# Design review: a nanobody against a LOB domain-containing protein

Target, a LOB domain-containing protein from Pentapetalae (possibly a single domain of it): MDPATAERLSQISREIQNIEAEKARGQETLAAFWEHLPPFDPAVVAAAMQQIVDRISGLENRRRALCREQEDLIIQAAAPNPPPPPPPPPQSSEK

Starting nanobody: EVQLVESGGGLVQAGGSLRLSCVASGITDDDGFMAWYRQPPGNERDWVATIGGGRTYYADSVKGRFTVSRDNAKNTLYLQMNSLEPEDTATYYCWDLYNRIWGQGTLVTVSS

The predicted pose of the binder on its target:
């Protein structure tokens, strides 16, 4: 594995860990609306909860993209030759 | 970790103005929800104003007199308080919704 690939894999791993921590914080904040809310206007609550939900969704999408890049880099680094052709997609071309 | 530090409180005569600041240290979201609360002496903490999602929100008791804003380049939340009344006397707190943290508060005293 060349040094640039090793550094990118390390960066991806750190970024995924940060994403998981931020998702957990958002989920905890949503849960806190049920237990320990300071007084809020109902319109503020609705808008704030929606923003947190959207942020979590965005973080999940970024995590999935990073996981795909990580898998590709690992596969390429582990093989001295191109990988064999991928198996047929499950269920998309079968009954 | 995000930390919030309020400043700008003090003694002011009724009818006067003050501008409070809340500086965030650490990473904050440019469009994240942040709020001002206040706690009058001997009372519970009351909501004052919120900014987030490109909008501002105000408690009825402060509408038209207070303006919440932020400067994202400075990671600073502001509360411009005009036409102050003795009933506005309180410790004012900054709140970051996403990180669920409070500042330490800054005291505002409005004398008649």
């Amino acid at each position: 594995m060349d040094p640039a690939t090793a550094e990118r894999l390390s960066q991806i791993s750190r970024e995924i860990q940060n994403i998981e921590a931020e998702k957990a914080r958002g989920q905890e904040t949503l849960a806190a609306f049920w237990e320990h809310l300071p007084p809020f206007d109902p319109a503020v609550v609705a808008a704030a909860m929606q923003q947190i939900v959207d942020r979590i969704s965005g973080l999940e999408n970024r995590r999935r993209a990073l996981c795909r890049e990580q898998e590709d880099l690992i596969i390429q680094a582990a093989a001295p030759n191109p990988p064999p052709p991928p198996p047929p997609p499950p269920q998309s071309s079968e009954k | 970790e995000v930390q919030l530090v309020e400043s700008g409180g003090g003694l002011v005569q009724a009818g006067g103005s003050l501008r409070l600041s809340c500086v965030a240290s650490g990473i904050t979201d440019d469009d994240g929800f942040m709020a001002w609360y206040r706690q009058p002496p001997g009372n519970e903490r009351d909501w004052v104003a919120t900014i987030g999602g490109g909008r501002t929100y105000y408690a009825d008791s402060v509408k038209g007199r207070f303006t919440v804003s932020r400067d994202n380049a400075k990671n600073t939340l502001y509360l411009q308080m005009n036409s102050l009344e003795p009933e506005d006397t309180a410790t004012y707190y900054c709140w970051d919704l996403y990180n669920r943290i409070w500042g330490q508060g800054t005291l505002v005293t409005v004398s008649s």

The target site comprises two helical stretches, E22 to F33 and A43 to L59, and the loop between them. Initially, binder CDR3 residues L97 and Y98 contact both helices, binder F33 lies against the second, and the framework meets the loop. Numbering is sequential along each chain, not by an antibody scheme.

Structures and effects alike are computational: a prediction, not an assay, decides each outcome. Each candidate is built from and compared with the baseline, the best design so far.

## F33N, G53R and Y98I

Here is what F33N, G53R and Y98I do to this binder: they sharply lower predicted affinity. In the baseline, binder F33 covers target V44, A47, A48 and Q51, while Y98 bridges the helices and G53 only grazes the target. The candidate has no reliable pose, but losing both aromatic rings plausibly removes much of the packing.

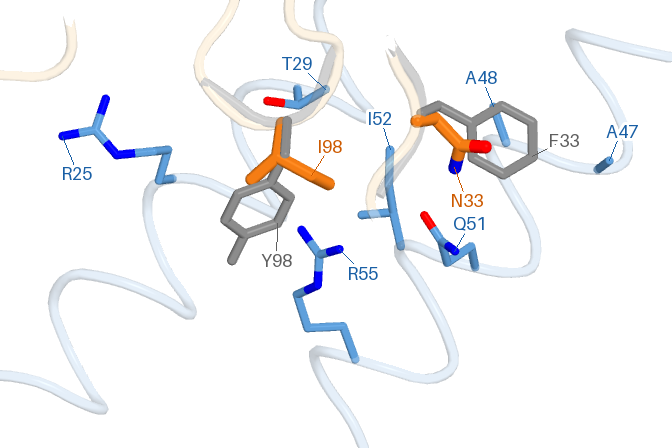
Y98I and F33N on the earlier pose near target R25, Q51 and R55, with old side chains gray, new ones orange and target residues blue. The close-ups each come from a single predicted structure, whose polar contacts are dashed; the description keeps to bonds found in a majority of the models.

## D29L and Y98I

With D29L and Y98I on the binder, predicted affinity falls far below the baseline. Leucine cannot keep the salt bridge from D29 to target R55, and isoleucine lacks the hydroxyl that Y98 offers the backbone of target E22. The binder cannot be placed with confidence, and neither loss can be singled out.

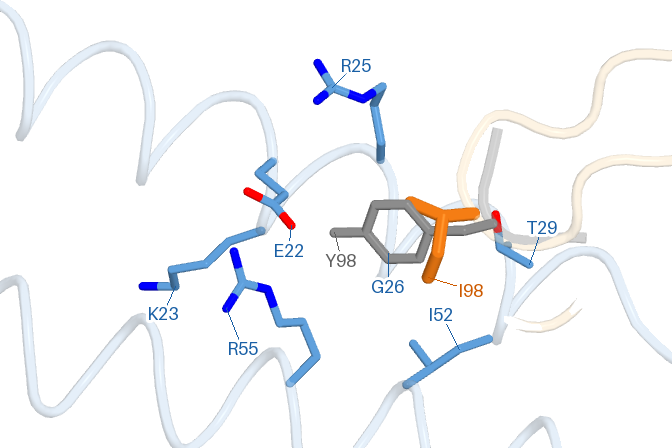
Y98I among target E22, R25, G26, T29, I52 and R55.

## G32L, F33W and Y57F

The candidate assessed here carries G32L, F33W and Y57F, and its modelled binding is weaker than the baseline's. Binder G32 and F33 both sit by target Q51, and Y57 rests on target V44. Enlarging two adjacent CDR1 residues may crowd the helix, though there is no dependable pose to confirm it.

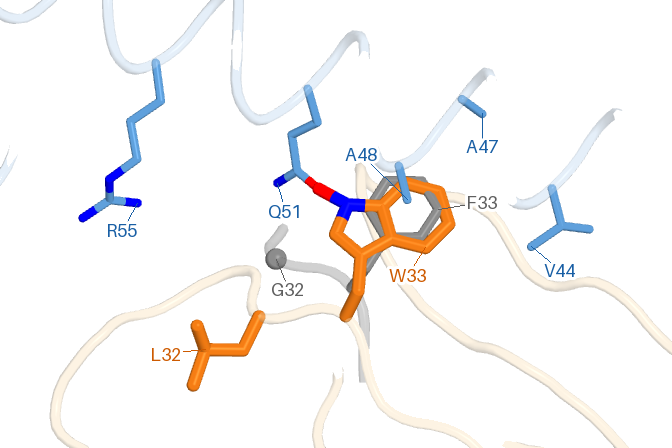
F33W and G32L beside target V44, A47, A48 and Q51.

## L97W

According to the structural model, L97W greatly decreases binding. Binder L97 fits among target F33, F40, A48 and I52, a hydrophobic pocket formed by both helices and the loop. The new arrangement is uncertain, but tryptophan is probably too bulky for a space that suits leucine.

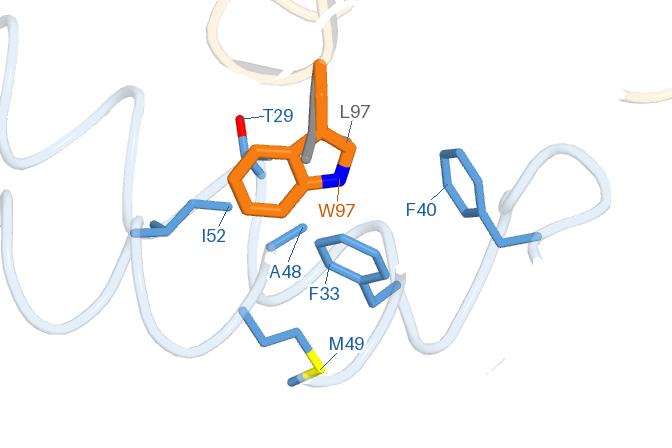
L97W on the earlier pose, with target F33, F40, A48 and I52.

## F33Y, Y57D and Y98A

Together, F33Y, Y57D and Y98A lower predicted affinity steeply. Alanine removes the ring lying against target R25, G26, I52 and R55. The other edits bring a hydroxyl and a charge toward the nonpolar patch around target V44. Any of these could hurt, and no clear pose emerges.

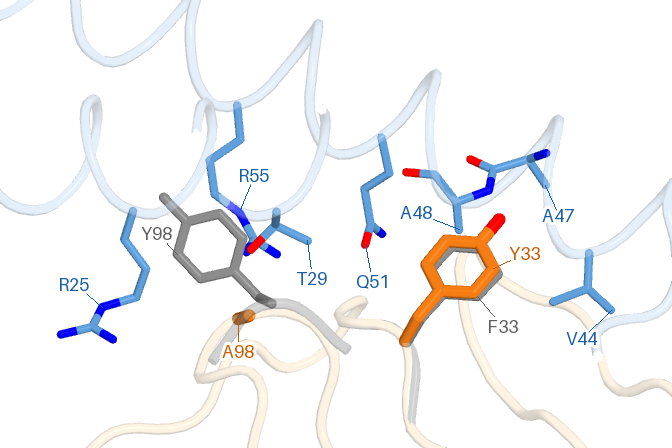
Y98A and F33Y on the earlier pose, near target R25, V44, Q51 and R55.

## Y57F

With Y57F alone, predicted affinity roughly matches the baseline. The ring still rests on target V44 and adds A43 and A47, while binder R100 loses its contacts with target T29. The hydroxyl therefore seems dispensable, which points to G32L or F33W as the earlier liability. The baseline keeps Y57.

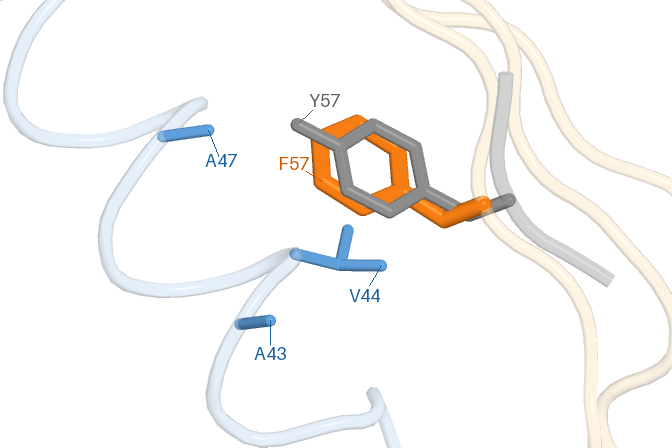
Y57F against target A43, V44 and A47.

## D29G

For the D29G candidate, computed binding is stronger than the baseline's. The salt bridge to target R55 gives way to a glancing contact, and binder Y98 gains packing against target E22. Glycine may let CDR1 relax, and an exposed salt bridge often yields little because both charges must shed water. D29G enters the baseline.

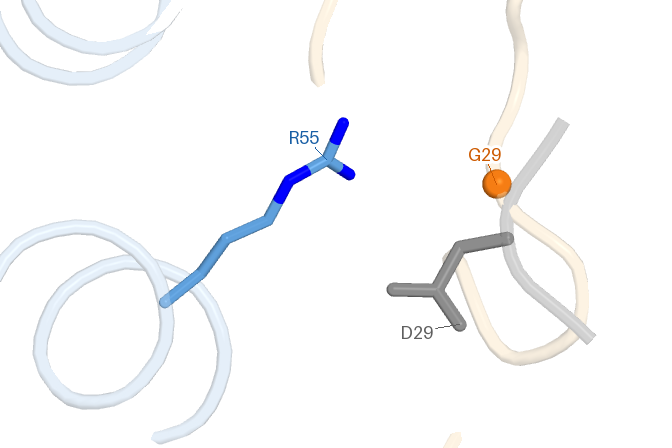
D29G beside target R55.

## A35G

In the model, A35G decreases binding by a wide margin. Binder A35 makes no lasting contact with the target, and the candidate has no trustworthy pose, so contacts do not explain the result. The methyl group may help support the nanobody's own binding face.

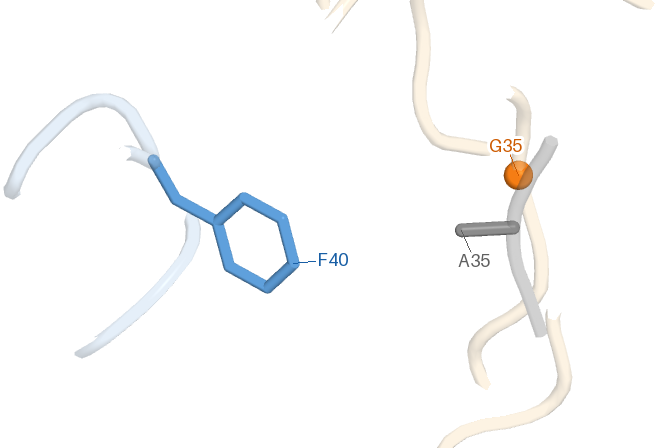
A35G with target F40.

## Y98R

The effect of Y98R is a large drop in predicted affinity. Baseline Y98 hydrogen-bonds to the backbone of target E22 and G26 and lies against R25, I52 and R55. Arginine might pair with target E22, but it trades an aromatic ring for a positive charge near two target arginines. Repulsion and lost packing are plausible, although the pose is unresolved.

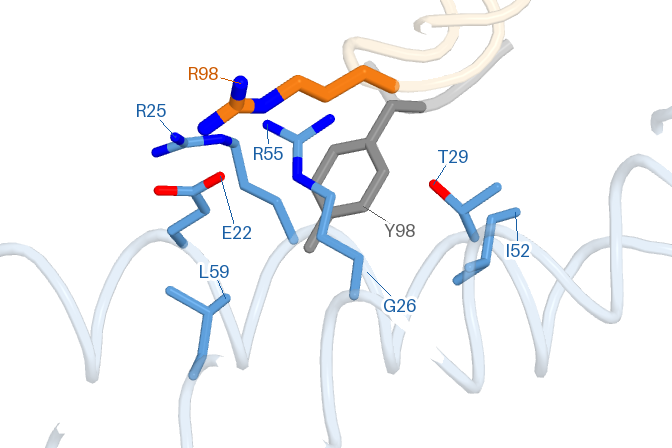
Y98R on the earlier pose, among target E22, R25, I52 and R55.

## Y98P

With Y98P on the binder, expected affinity is far lower than the baseline's. Besides its side-chain contacts, Y98 uses its backbone to hydrogen-bond with target T29. Proline has no amide hydrogen or aromatic surface and restricts the loop, so it could disrupt both kinds of contact. The model finds no convincing placement.

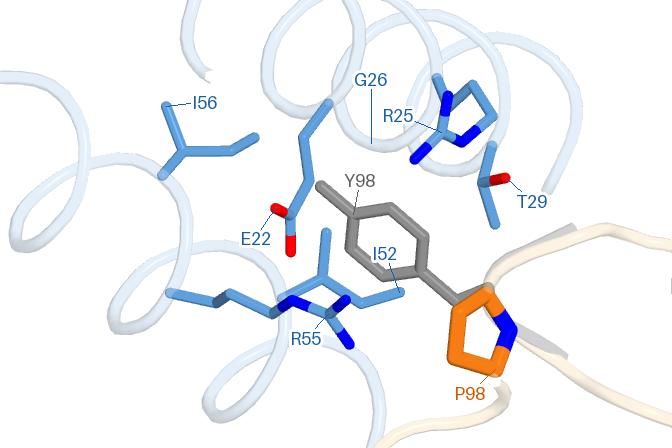
Y98P on the earlier pose, with target G26, T29, I52 and R55.

## T28I, G29D and G53N

This candidate combines T28I, G29D and G53N, and its predicted binding is weaker than the baseline's. The salt bridge to target R55 returns, but binder L97 and Y98 lose their packing on target I52, and Y98 also stops packing against target E22. Binder I28 and N53 make little or no contact. Reversing D29G is the likeliest cause, given that edit's effect alone.

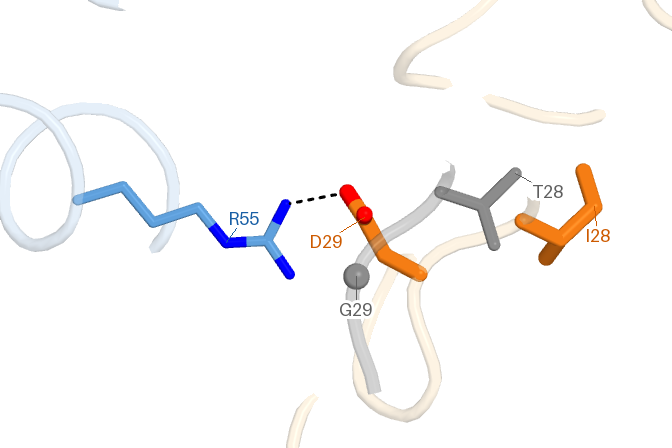
G29D and T28I near target R55.

## T28P, A35S and R100K

According to the model, T28P, A35S and R100K decrease binding. Binder R100 has a salt bridge to target E28 and a hydrogen bond to target T29, whereas K100 bonds to the backbone of target A32, F33 and E35. Binder L97 loses target T29 and I52, and Y98 loses its bond to target E22. With P28 off the interface and S35 just brushing target F40, a shifted CDR3 may be responsible, but no edit is isolated.

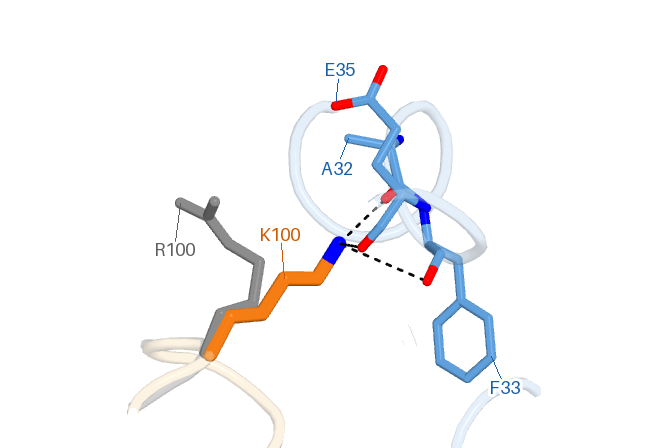
R100K with target A32, F33 and E35, the old binder laid onto the new pose.

## D31S and Y98R

Pairing D31S with Y98R greatly lowers computed affinity. Binder D31 bonds to target Q51 through its own backbone, which serine could also do. No reliable pose is available, but Y98R is similarly damaging alone, so this candidate says little about D31S.

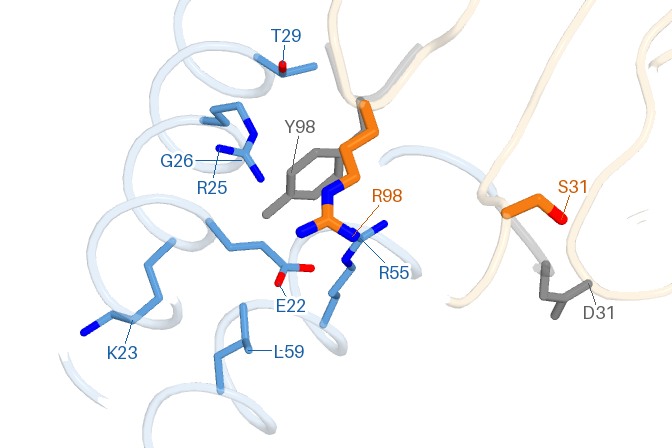
Y98R and D31S on the earlier pose, near target E22, R25 and R55.

## I27V and T50S

With I27V and T50S, predicted affinity rises above the baseline. Binder I27 has no stable contact, but in the candidate the backbones of V27 and T28 both hydrogen-bond to target R55. The smaller S50 lets go of target V44, which binder F33 picks up again, and R100 reaches target L37. Trimming these side chains may let the loops settle more closely, though their shares are unknown. Both edits carry forward.

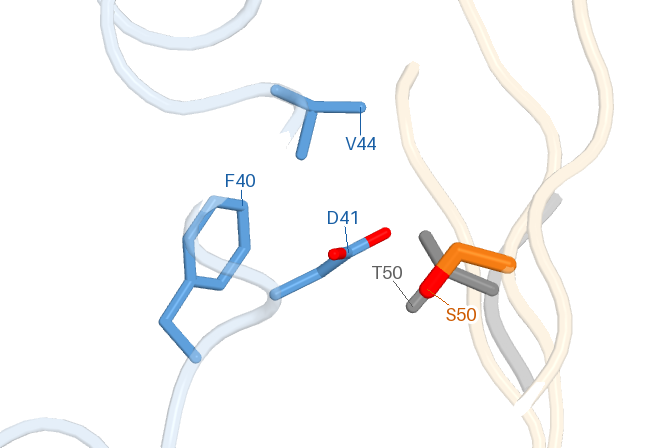
T50S beside target F40, D41 and V44.

## G32D, Y57R and Y98N

For the candidate with G32D, Y57R and Y98N, modelled binding is much weaker than the baseline's. Charged side chains arrive beside target Q51 and the nonpolar V44, and asparagine is probably too short to span the helices as Y98 does. The pose is uncertain, and the three effects cannot be separated.

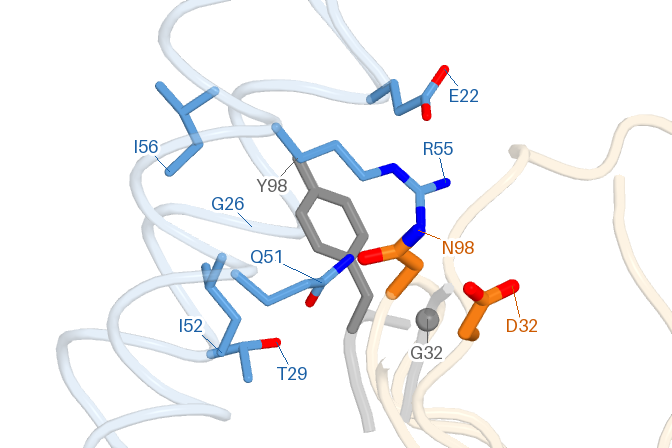
Y98N and G32D on the earlier pose, with target E22, Q51, I52 and R55.

## G32Y and G53R

The model has G32Y and G53R decreasing binding severely. Binder G32 only skims target Q51, and G53 has no consistent contact, so lost contacts offer little explanation. Large side chains may crowd the helix or distort the loops, but no firm pose supports either idea.

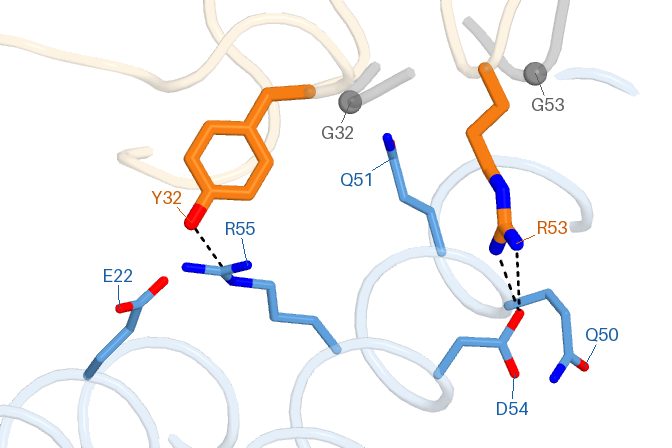
G32Y and G53R near target Q50, Q51, D54 and R55.

## T28S, F33Y and Y57F

Taken together, T28S, F33Y and Y57F sharply lower expected affinity. Binder T28 bonds to target R55 through its backbone, which serine retains, and Y57F is neutral on an earlier baseline. Suspicion thus falls on F33Y, whose hydroxyl may be buried without a partner against target V44, A47 and A48. Without a credible pose or a single-edit candidate, this remains an inference.

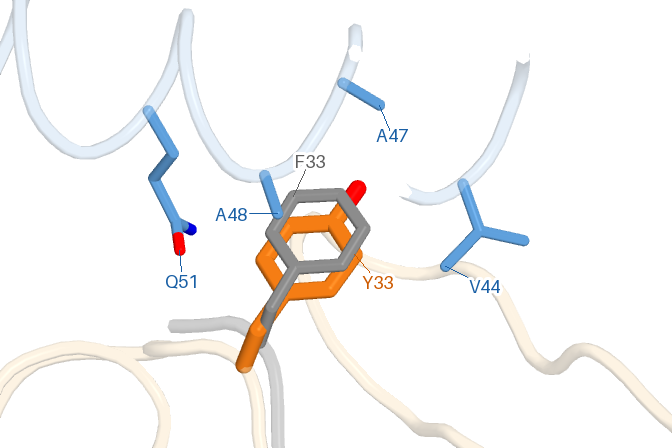
F33Y against target V44, A47, A48 and Q51.

## G53N, W95F and Y98W

With G53N, W95F and Y98W on the binder, predicted affinity increases over the baseline. W98 keeps the backbone bond to target T29, hydrogen-bonds to E22, and extends its packing to target R25, I56 and L59. Binder N53 bonds to target Q51, and F95 touches target F40 as well as P38, while binder T28 loses its bond to R55. Tryptophan plausibly suits this groove by offering a broader ring that still donates a hydrogen bond, but the gain belongs to all three edits together. All are kept.

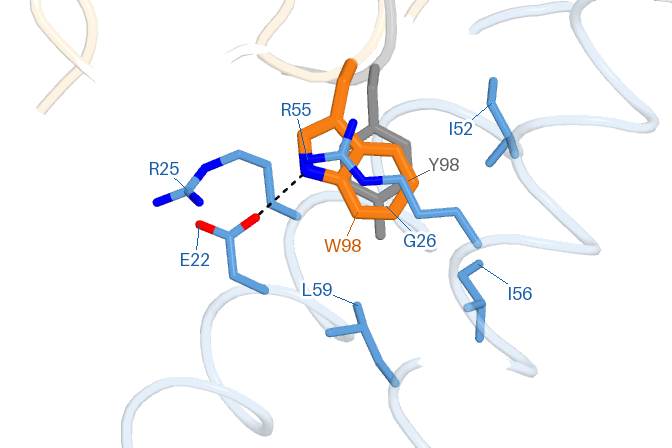
Y98W among target E22, R25, G26, I52, R55, I56 and L59.

## I27V, D29G, T50S, G53N, W95F and Y98W combined

The best design carries these six edits and is predicted to bind far better than the starting nanobody, with moderate confidence in its modelled interface.

Final sequence: EVQLVESGGGLVQAGGSLRLSCVASGVTGDDGFMAWYRQPPGNERDWVASIGNGRTYYADSVKGRFTVSRDNAKNTLYLQMNSLEPEDTATYYCFDLWNRIWGQGTLVTVSS

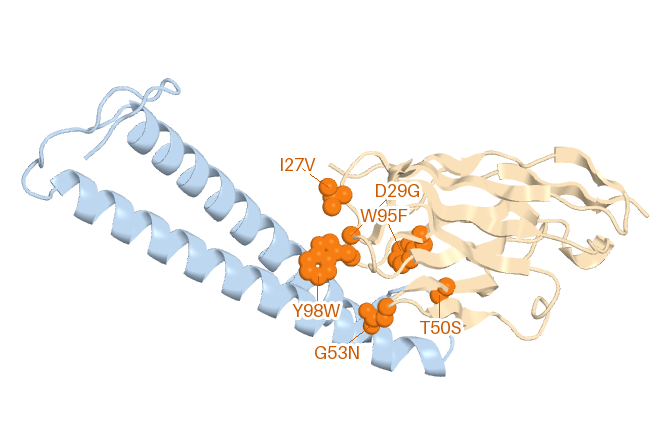
The final complex, with the target pale blue, the binder pale orange and side chains that differ from the start as orange spheres.

## What this target wants from a binder

The predictions favor a CDR3 that spans both helices. At binder position 98, that means a large aromatic side chain able to donate a hydrogen bond, either tyrosine or, in the best design, tryptophan. Leucine suits position 97 in the hydrophobic pocket, and arginine at 100 pairs with target E28.

Around this core, the favored design lays binder F33 on the patch from target V44 to Q51, and bonds to Q51 through N53 and the D31 backbone. Binder Y37, W47, F95 and W102 cover the target loop with aromatic rings, though only position 95 is varied here. The models prefer glycine to aspartate at binder position 29, despite the lost salt bridge, and accept tyrosine or phenylalanine at 57.

The predictions argue against nonaromatic residues at binder position 98, tryptophan at 97 and glycine at 35. On the weaker evidence of combined edits, they also disfavor replacing binder F33 or R100, enlarging G32, and placing arginine at 53.